The target was an SsgA family sporulation/cell division regulator from Actinomycetes.

Target sequence: MSHEEEFGFAFEERYRPLLAVLGVRPSTCRLTLTDEVLRVRFGPWLVLSPRHNVTGAEPSGPFSPLKAIGVHVSLADGGLTFGSSTTQGVCICFRRSVSGSEPLGLLRHPALTVTVEDPARLIALLTSESRPACP

Starting nanobody, numbered sequentially along the chain: QVQLVESGGGLVQAGGSLRLSCAASGSTSNIKESGWYRQAPGKQRELVATILNSGSTYYADSVKGRFTISRDNAKNTVYLQMNSLKPEDTAVYYCRHLIREGSRSPAYWGQGTQVTVSS

All structures and binding outcomes described here were predicted by computer, and none was measured.

## Candidate 1: Leu52Ile/Arg96Ser

With Leu52Ile in CDR2 and Arg96Ser in CDR3, the nanobody was predicted to bind worse than the starting design, which remained the baseline (the best design so far). One replacement moved a hydrophobic branch closer to the backbone, and the other removed a positive charge. Neither design could be placed reliably on the target, so no contacts explained the difference.

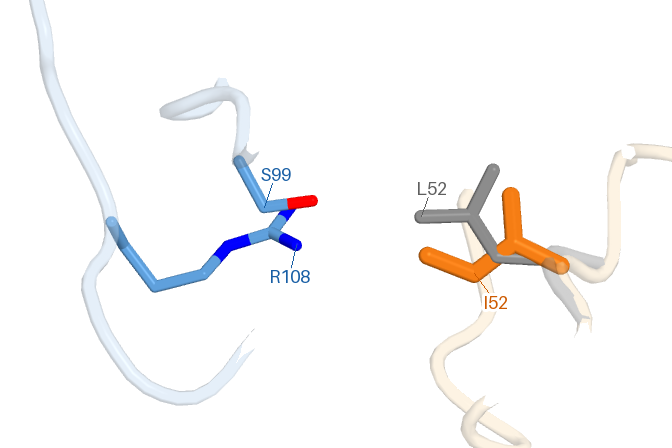
Leu52Ile near target Ser99 and Arg108, with the old binder laid onto the new pose (old side chain gray, new one orange, target residues blue). Only one of the repeated predictions is pictured each time, with dashes for its possible hydrogen bonds; the text follows the consensus of the predictions, so the two can differ.

## Candidate 2: Thr57Phe

The CDR2 replacement Thr57Phe outperformed the starting design in silico and became the baseline. The nanobody now adopted a defined pose, although Phe57 only grazed Ala120 in a target helix. So marginal a contact did not by itself explain the gain.

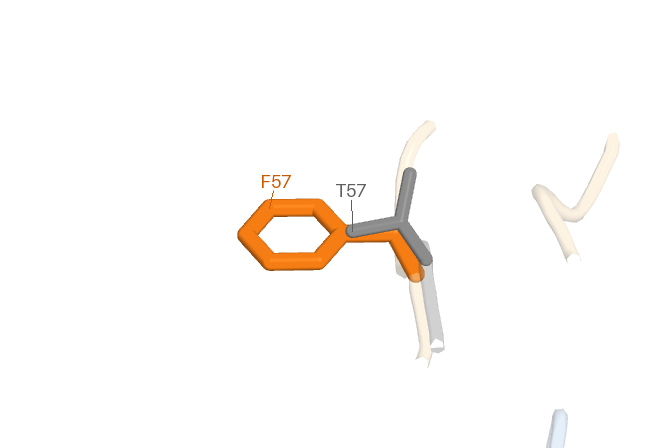
Thr57Phe, with no target residue close enough to be drawn.

## Candidate 3: Ser56Tyr

Ser56Tyr, at the adjacent CDR2 position, was predicted to bind better and was carried forward. The serine had formed a hydrogen bond with target Gln88. The tyrosine instead bonded to target Thr87 and lay against Gln88 and Pro119, while binder Leu52 gained contact with target Ile123. The ring probably helped by covering surface beyond the reach of serine while still offering a hydroxyl group.

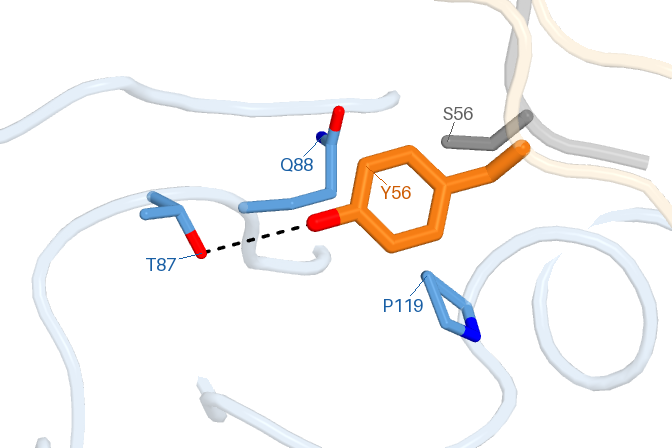
Ser56Tyr with target Thr87, Gln88 and Pro119.

## Candidate 4: Thr50Trp

Thr50Trp in CDR2 underperformed the baseline in silico by a wide margin and was discarded. Thr50 had rested against Ala120 and Ala124 on one face of the target helix, whereas the variant had no dependable pose. Alanines allow a partner to approach closely, and the bulky indole probably could not fit in that narrow space.

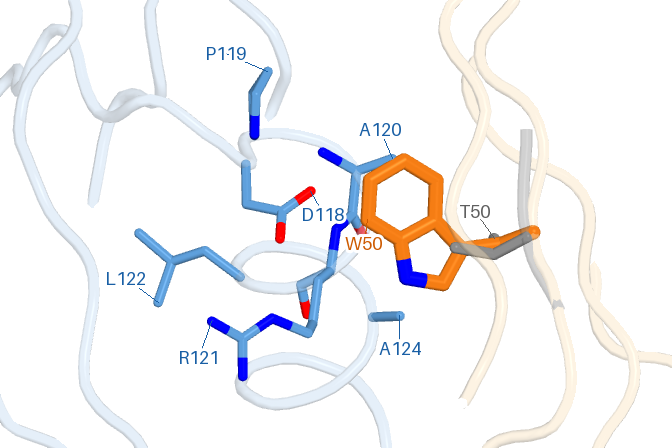
Thr50Trp laid onto the earlier pose, beside target Asp118 to Leu122 and Ala124.

## Candidate 5: Tyr58Val

The candidate carrying Tyr58Val in CDR2 was predicted to bind far worse, so the tyrosine stayed. Its ring had lain against target Arg121, and without it the nanobody could not be positioned with confidence. An aromatic face suits the long side chain of arginine, which the short, branched valine was probably unable to cover.

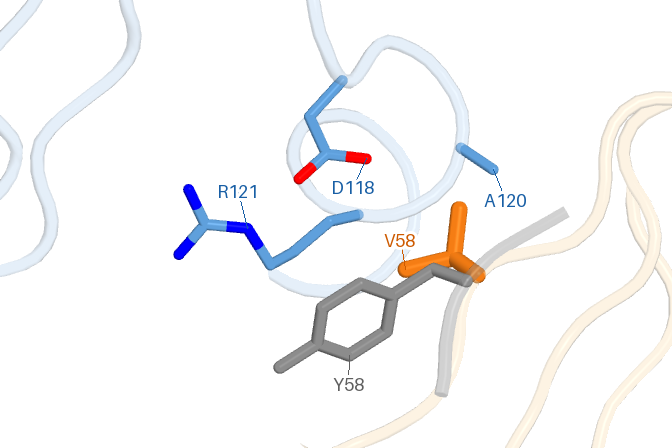
Tyr58Val laid onto the earlier pose, with target Asp118, Ala120 and Arg121.

## Candidate 6: Glu33Ala/Asn53Arg

Glu33Ala/Asn53Arg, spanning CDR1 and CDR2, greatly underperformed in silico and was not kept. Glu33 had packed against target Ile123, whereas Ala33 only brushed target Pro59. Asn53 had lightly touched that proline, and Arg53 found no lasting partner. The pose shifted, and binder Arg100 lost its packing and salt bridge with target Glu58. These uncompensated losses may have caused the decline, which could not be assigned to either replacement alone.

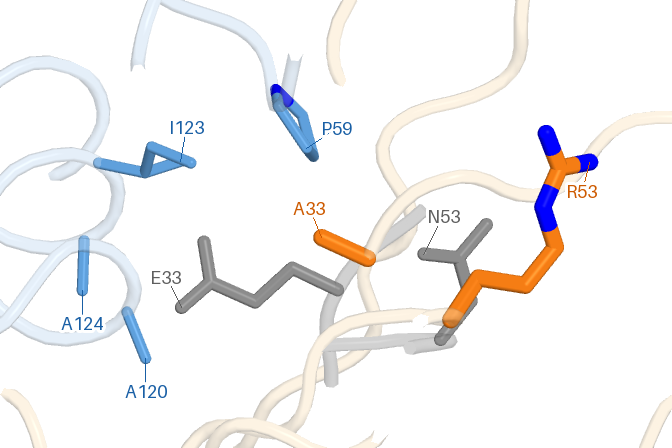
Glu33Ala/Asn53Arg with target Pro59, Ala120, Ile123 and Ala124.

## Candidate 7: Glu33Leu/Tyr56Ser

Far worse binding was predicted for Glu33Leu/Tyr56Ser, and the baseline stood. Glu33 had contacted target Ile123, and Tyr56 had engaged target Thr87, Gln88 and Pro119, but the variant settled into no clear pose. Undoing the favorable tyrosine replacement probably contributed, although a further cost from Leu33 could not be excluded.

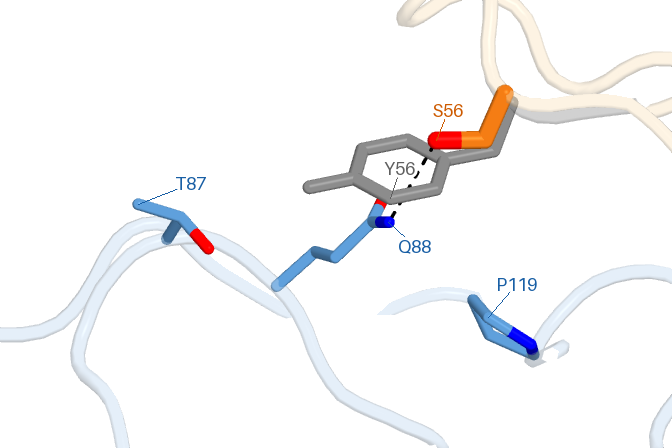
Tyr56Ser with target Thr87, Gln88 and Pro119.

## Candidate 8: Glu33Ala/Glu101Arg

Glu33Ala/Glu101Arg, in CDR1 and CDR3, outperformed the baseline in silico, and both replacements were retained. Ala33 gave up the contact with target Ile123, and position 101 had no persistent partner before or after. Binder Tyr58 gained packing against target Ala120, while binder Arg100 lost its packing and salt bridge with target Glu58, suggesting that this pairing was dispensable.

The contacts explained little of the gain. Removing two carboxylates and adding an arginine may have suited a site bearing acidic residues such as target Glu58 and Asp118.

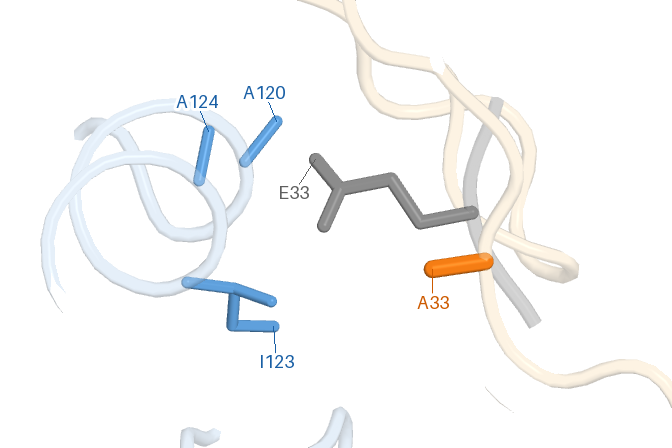
Glu33Ala with target Ala120, Ile123 and Ala124.

## Candidate 9: Tyr58Leu/Arg104Gly

The pair Tyr58Leu/Arg104Gly was predicted to bind far worse than the new baseline and was dropped. Tyr58 had covered target Ala120 and Arg121, while Arg104 in CDR3 had only skimmed target Thr55 and Glu58. No reliable pose remained. As with valine, an aliphatic residue seemed a poor substitute for the ring at position 58, though the glycine also removed a charge and may have loosened CDR3.

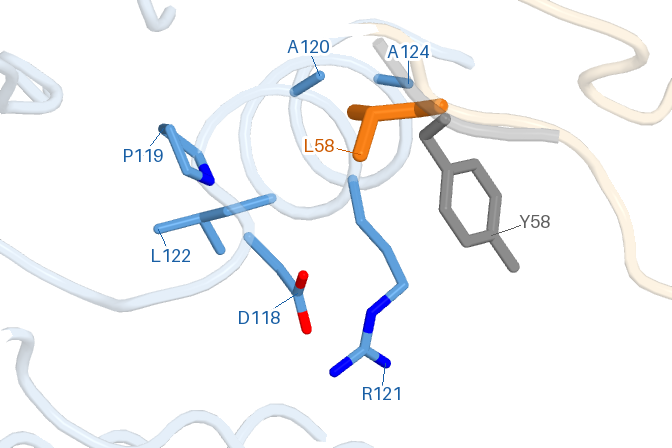
Tyr58Leu laid onto the earlier pose, beside target Asp118 to Leu122 and Ala124.

## Candidate 10: Ala33Lys/Tyr56Ser

In silico, Ala33Lys/Tyr56Ser underperformed severely, leaving the baseline unchanged. Ala33 had made no stable contact, whereas Tyr56 had packed against target Gln88 and Pro119, and the placement of the variant was uncertain. The return to serine was shared with candidate 7, which pointed to the missing ring, but both candidates had also altered position 33.

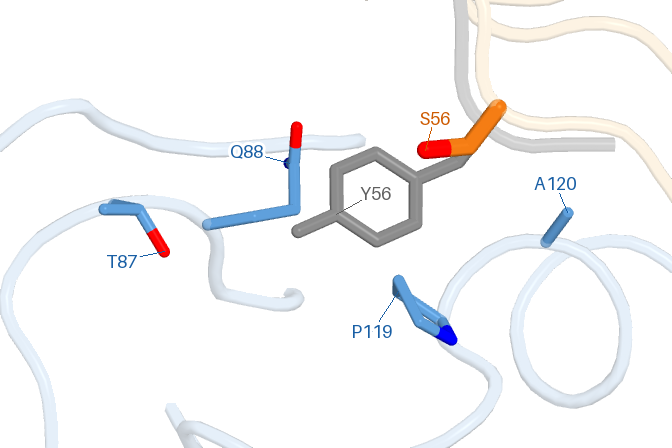
Tyr56Ser laid onto the earlier pose, with target Thr87, Gln88, Pro119 and Ala120.

## Candidate 11: Ser105Lys

Ser105Lys in CDR3 was predicted to bind far worse and was set aside. Ser105 had nestled against target Glu58 and formed a hydrogen bond with it. Lysine might have been expected to pair with that carboxylate, yet the variant lacked a well-defined pose. A close fit by a small polar residue apparently mattered more here than complementary charge.

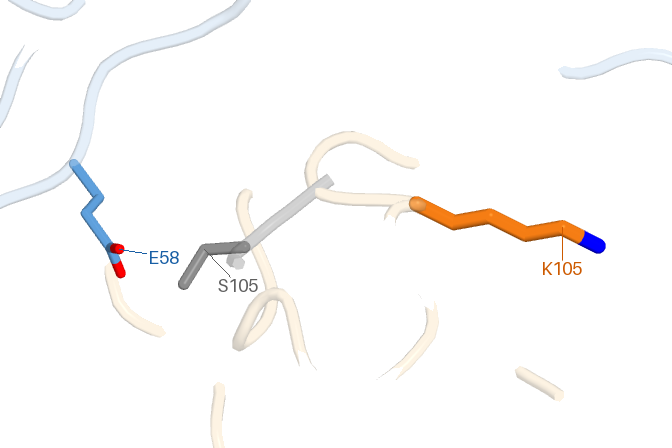
Ser105Lys laid onto the earlier pose, with target Glu58.

## Candidate 12: Leu52Val/Leu98Asn

The nanobody bearing Leu52Val/Leu98Asn underperformed heavily in silico, and both leucines stayed in the baseline. Leu52 had spanned target Pro119, Ala120 and Ile123, of which valine reached only Ala120. In CDR3, Leu98 had touched target Thr127, whereas Asn98 lay against target Pro59, as binder Ala33 now did. Binder Thr50 lost contact with target Ala124, and binder Ser105 lost its hydrogen bond to target Glu58. Reduced hydrophobic coverage of the helix was a plausible cause, with the share of each replacement unresolved.

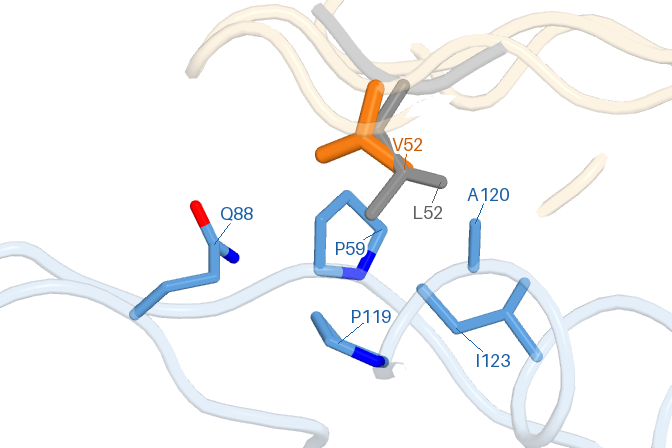
Leu52Val with target Pro59, Gln88, Pro119, Ala120 and Ile123.

## Candidate 13: Tyr58His/Ser105Arg

Worse binding was predicted for Tyr58His/Ser105Arg, which was not adopted. His58 preserved the packing against target Ala120 and Arg121 and added a hydrogen bond to Asp118, consistent with a flat ring suiting this position. Arg105, however, lost the serine's contacts with target Glu58 and formed no steady new ones. The earlier lysine result made position 105 the likelier source of the penalty, although the histidine was not tested alone.

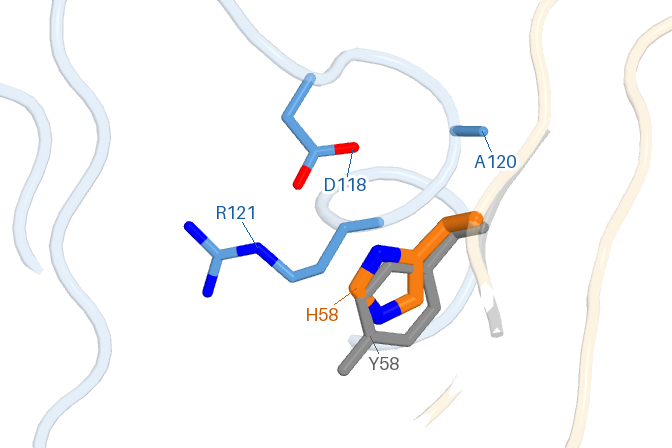
Tyr58His with target Asp118, Ala120 and Arg121.

## Candidate 14: Thr50Val/Tyr56His

Thr50Val/Tyr56His underperformed the baseline in silico, and neither CDR2 replacement was kept. Thr50 had touched target Ala124, and valine touched Ala120 as well. His56 met target Gln88 and Pro119 just as the tyrosine had. These contacts did not account for the decline, which might have reflected the smaller ring or the loss of the threonine hydroxyl.

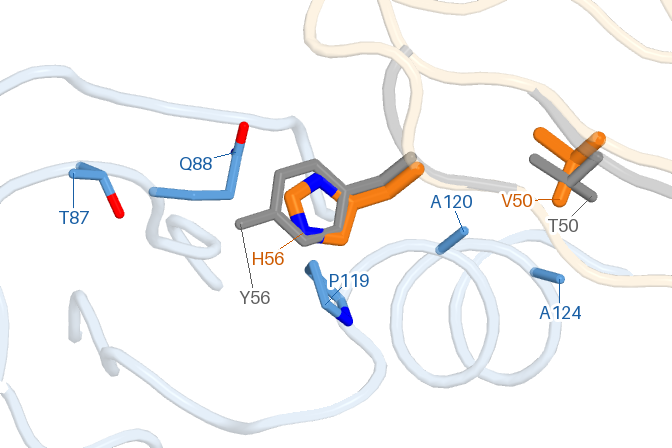
Thr50Val/Tyr56His with target Thr87, Gln88, Pro119, Ala120 and Ala124.

## Candidate 15: Asn53Arg/Leu98Trp

Asn53Arg/Leu98Trp was predicted to bind better and became the baseline. Where Leu98 had contacted only target Thr127, Trp98 packed against target Glu58, Pro59, Ile123 and Thr127 and formed a hydrogen bond with the backbone of Ala57. The indole, with its broad face and NH donor, seemed well suited to bridging the target's strand and helix. Arg53 lost the asparagine's faint contact with target Pro59 and had no consistent partner.

The pose also shifted. Binder Lys32 gained a hydrogen bond to the backbone of target Gly61, and binder Ala33 met target Pro59. Framework Tyr37 exchanged its hydrogen bond to the backbone of target Ala124 for one to Thr127. Binder Thr50 parted from target Ala124, and binder Arg96 lost its hydrogen bond to target Thr127.

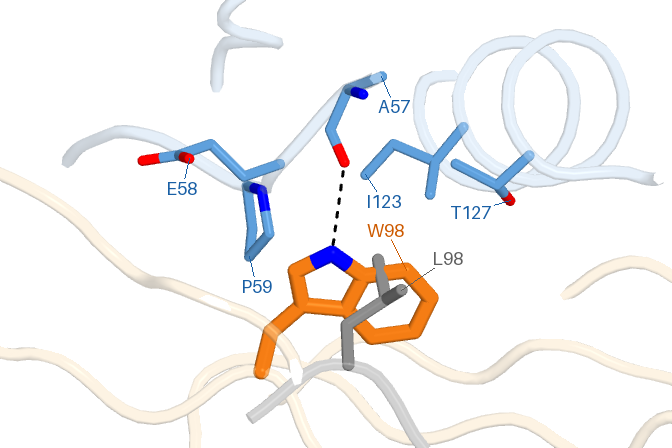
Leu98Trp with target Ala57, Glu58, Pro59, Ile123 and Thr127.

## Candidate 16: Lys32Phe/Trp98Leu

With Lys32Phe/Trp98Leu, the nanobody underperformed by a large margin in silico, and the baseline was retained. Lys32 in CDR1 had rested on target Pro59 and bonded to the Gly61 backbone, while Trp98 had linked strand and helix. The variant yielded no trustworthy pose. Neither new side chain could donate a hydrogen bond, so both may have loosened the modelled hold around target Pro59.

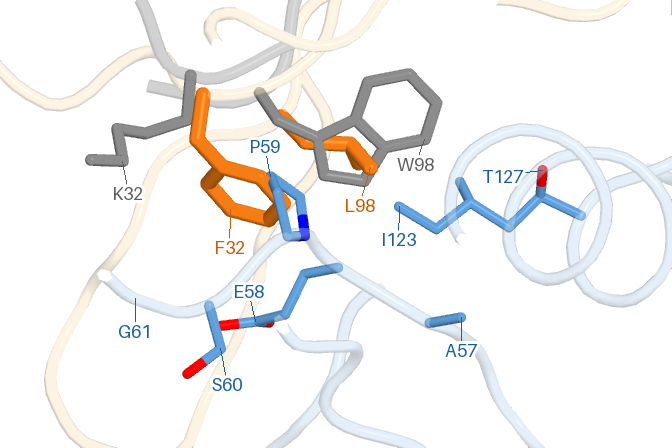
Lys32Phe/Trp98Leu laid onto the earlier pose, with target Ala57 to Gly61, Ile123 and Thr127.

## Candidate 17: Trp98Leu

Trp98Leu on its own was predicted to bind far worse, and the tryptophan was kept. Leucine retained contact with target Thr127 but not with Ala57, Glu58, Pro59 or Ile123. Binder Lys32 lost its bond to target Gly61, and binder Ala33 left target Pro59. Binder Tyr37 switched back from target Thr127 to the Ala124 backbone, and binder Thr50 again met target Ala120 and Ala124. Because Arg53 remained, this comparison isolated the tryptophan and suggested that it sustained the arrangement seen in candidate 15.

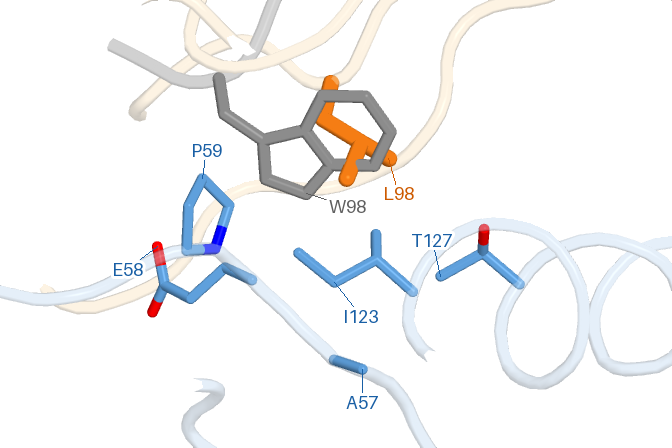
Trp98Leu with target Ala57, Glu58, Pro59, Ile123 and Thr127.

## Candidate 18: Arg104Tyr

The CDR3 replacement Arg104Tyr greatly underperformed in silico and was discarded. In the current baseline, Arg104 packed against target Glu58, formed a salt bridge with it and donated a hydrogen bond to the backbone of target Pro135. Tyrosine made only glancing contact with either residue. A neutral ring presumably could not replace a charged guanidinium group able to serve both partners.

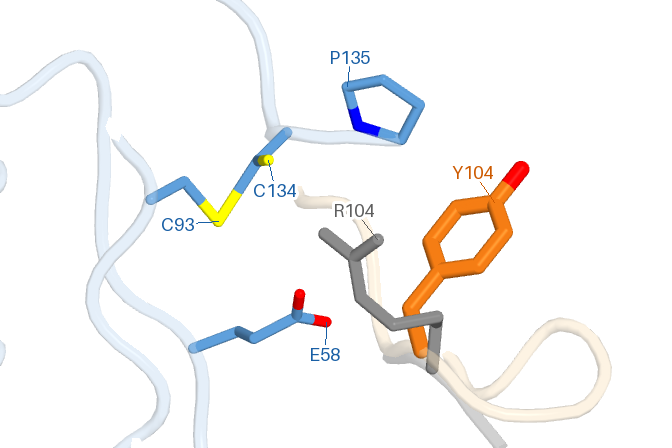
Arg104Tyr with target Glu58, Cys93, Cys134 and Pro135.

## The final design and the target's preferences

Candidate 15 was the best design overall and was predicted to bind far better than the starting nanobody, with a confidently modelled interface. It carried Glu33Ala/Asn53Arg/Ser56Tyr/Thr57Phe/Leu98Trp/Glu101Arg.

Final sequence: QVQLVESGGGLVQAGGSLRLSCAASGSTSNIKASGWYRQAPGKQRELVATILRSGYFYYADSVKGRFTISRDNAKNTVYLQMNSLKPEDTAVYYCRHWIRRGSRSPAYWGQGTQVTVSS

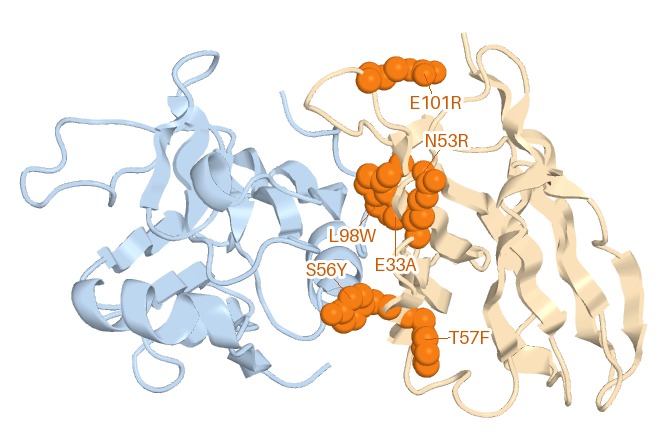
The final complex, with the target pale blue, the binder pale orange and the side chains that differ from the start as orange spheres.

Over the target helix and nearby Gln88, the predictions favored a hydrophobic and aromatic CDR2. Binder Leu52 reached target Gln88, Pro119, Ala120 and Ile123, a tyrosine at position 56 covered target Gln88 and Pro119, and a ring at position 58 lay across target Ala120, Arg121 and Ala124. Phe57 was also favored, for reasons the contacts left unclear. Binder Ser54 bonded to target Gln88, and framework Tyr37, Arg45 and Leu47 contacted the target between Ala124 and Ser130, although none of these binder residues was varied.

Along the target strand from Ala57 to Pro59, the predictions favored tryptophan at binder position 98 to bridge to the helix, arginine at 104 to pair with target Glu58, and a small polar serine at 105. Binder Lys32 and Ala33 added contacts around target Pro59, whereas Arg53 and Arg101 had no demonstrated benefit of their own.

The replacements to avoid, according to the predictions, were a bulky residue at binder position 50, a long basic one at 105, loss of the ring at 56, 58 or 98, and loss of the arginine at 104.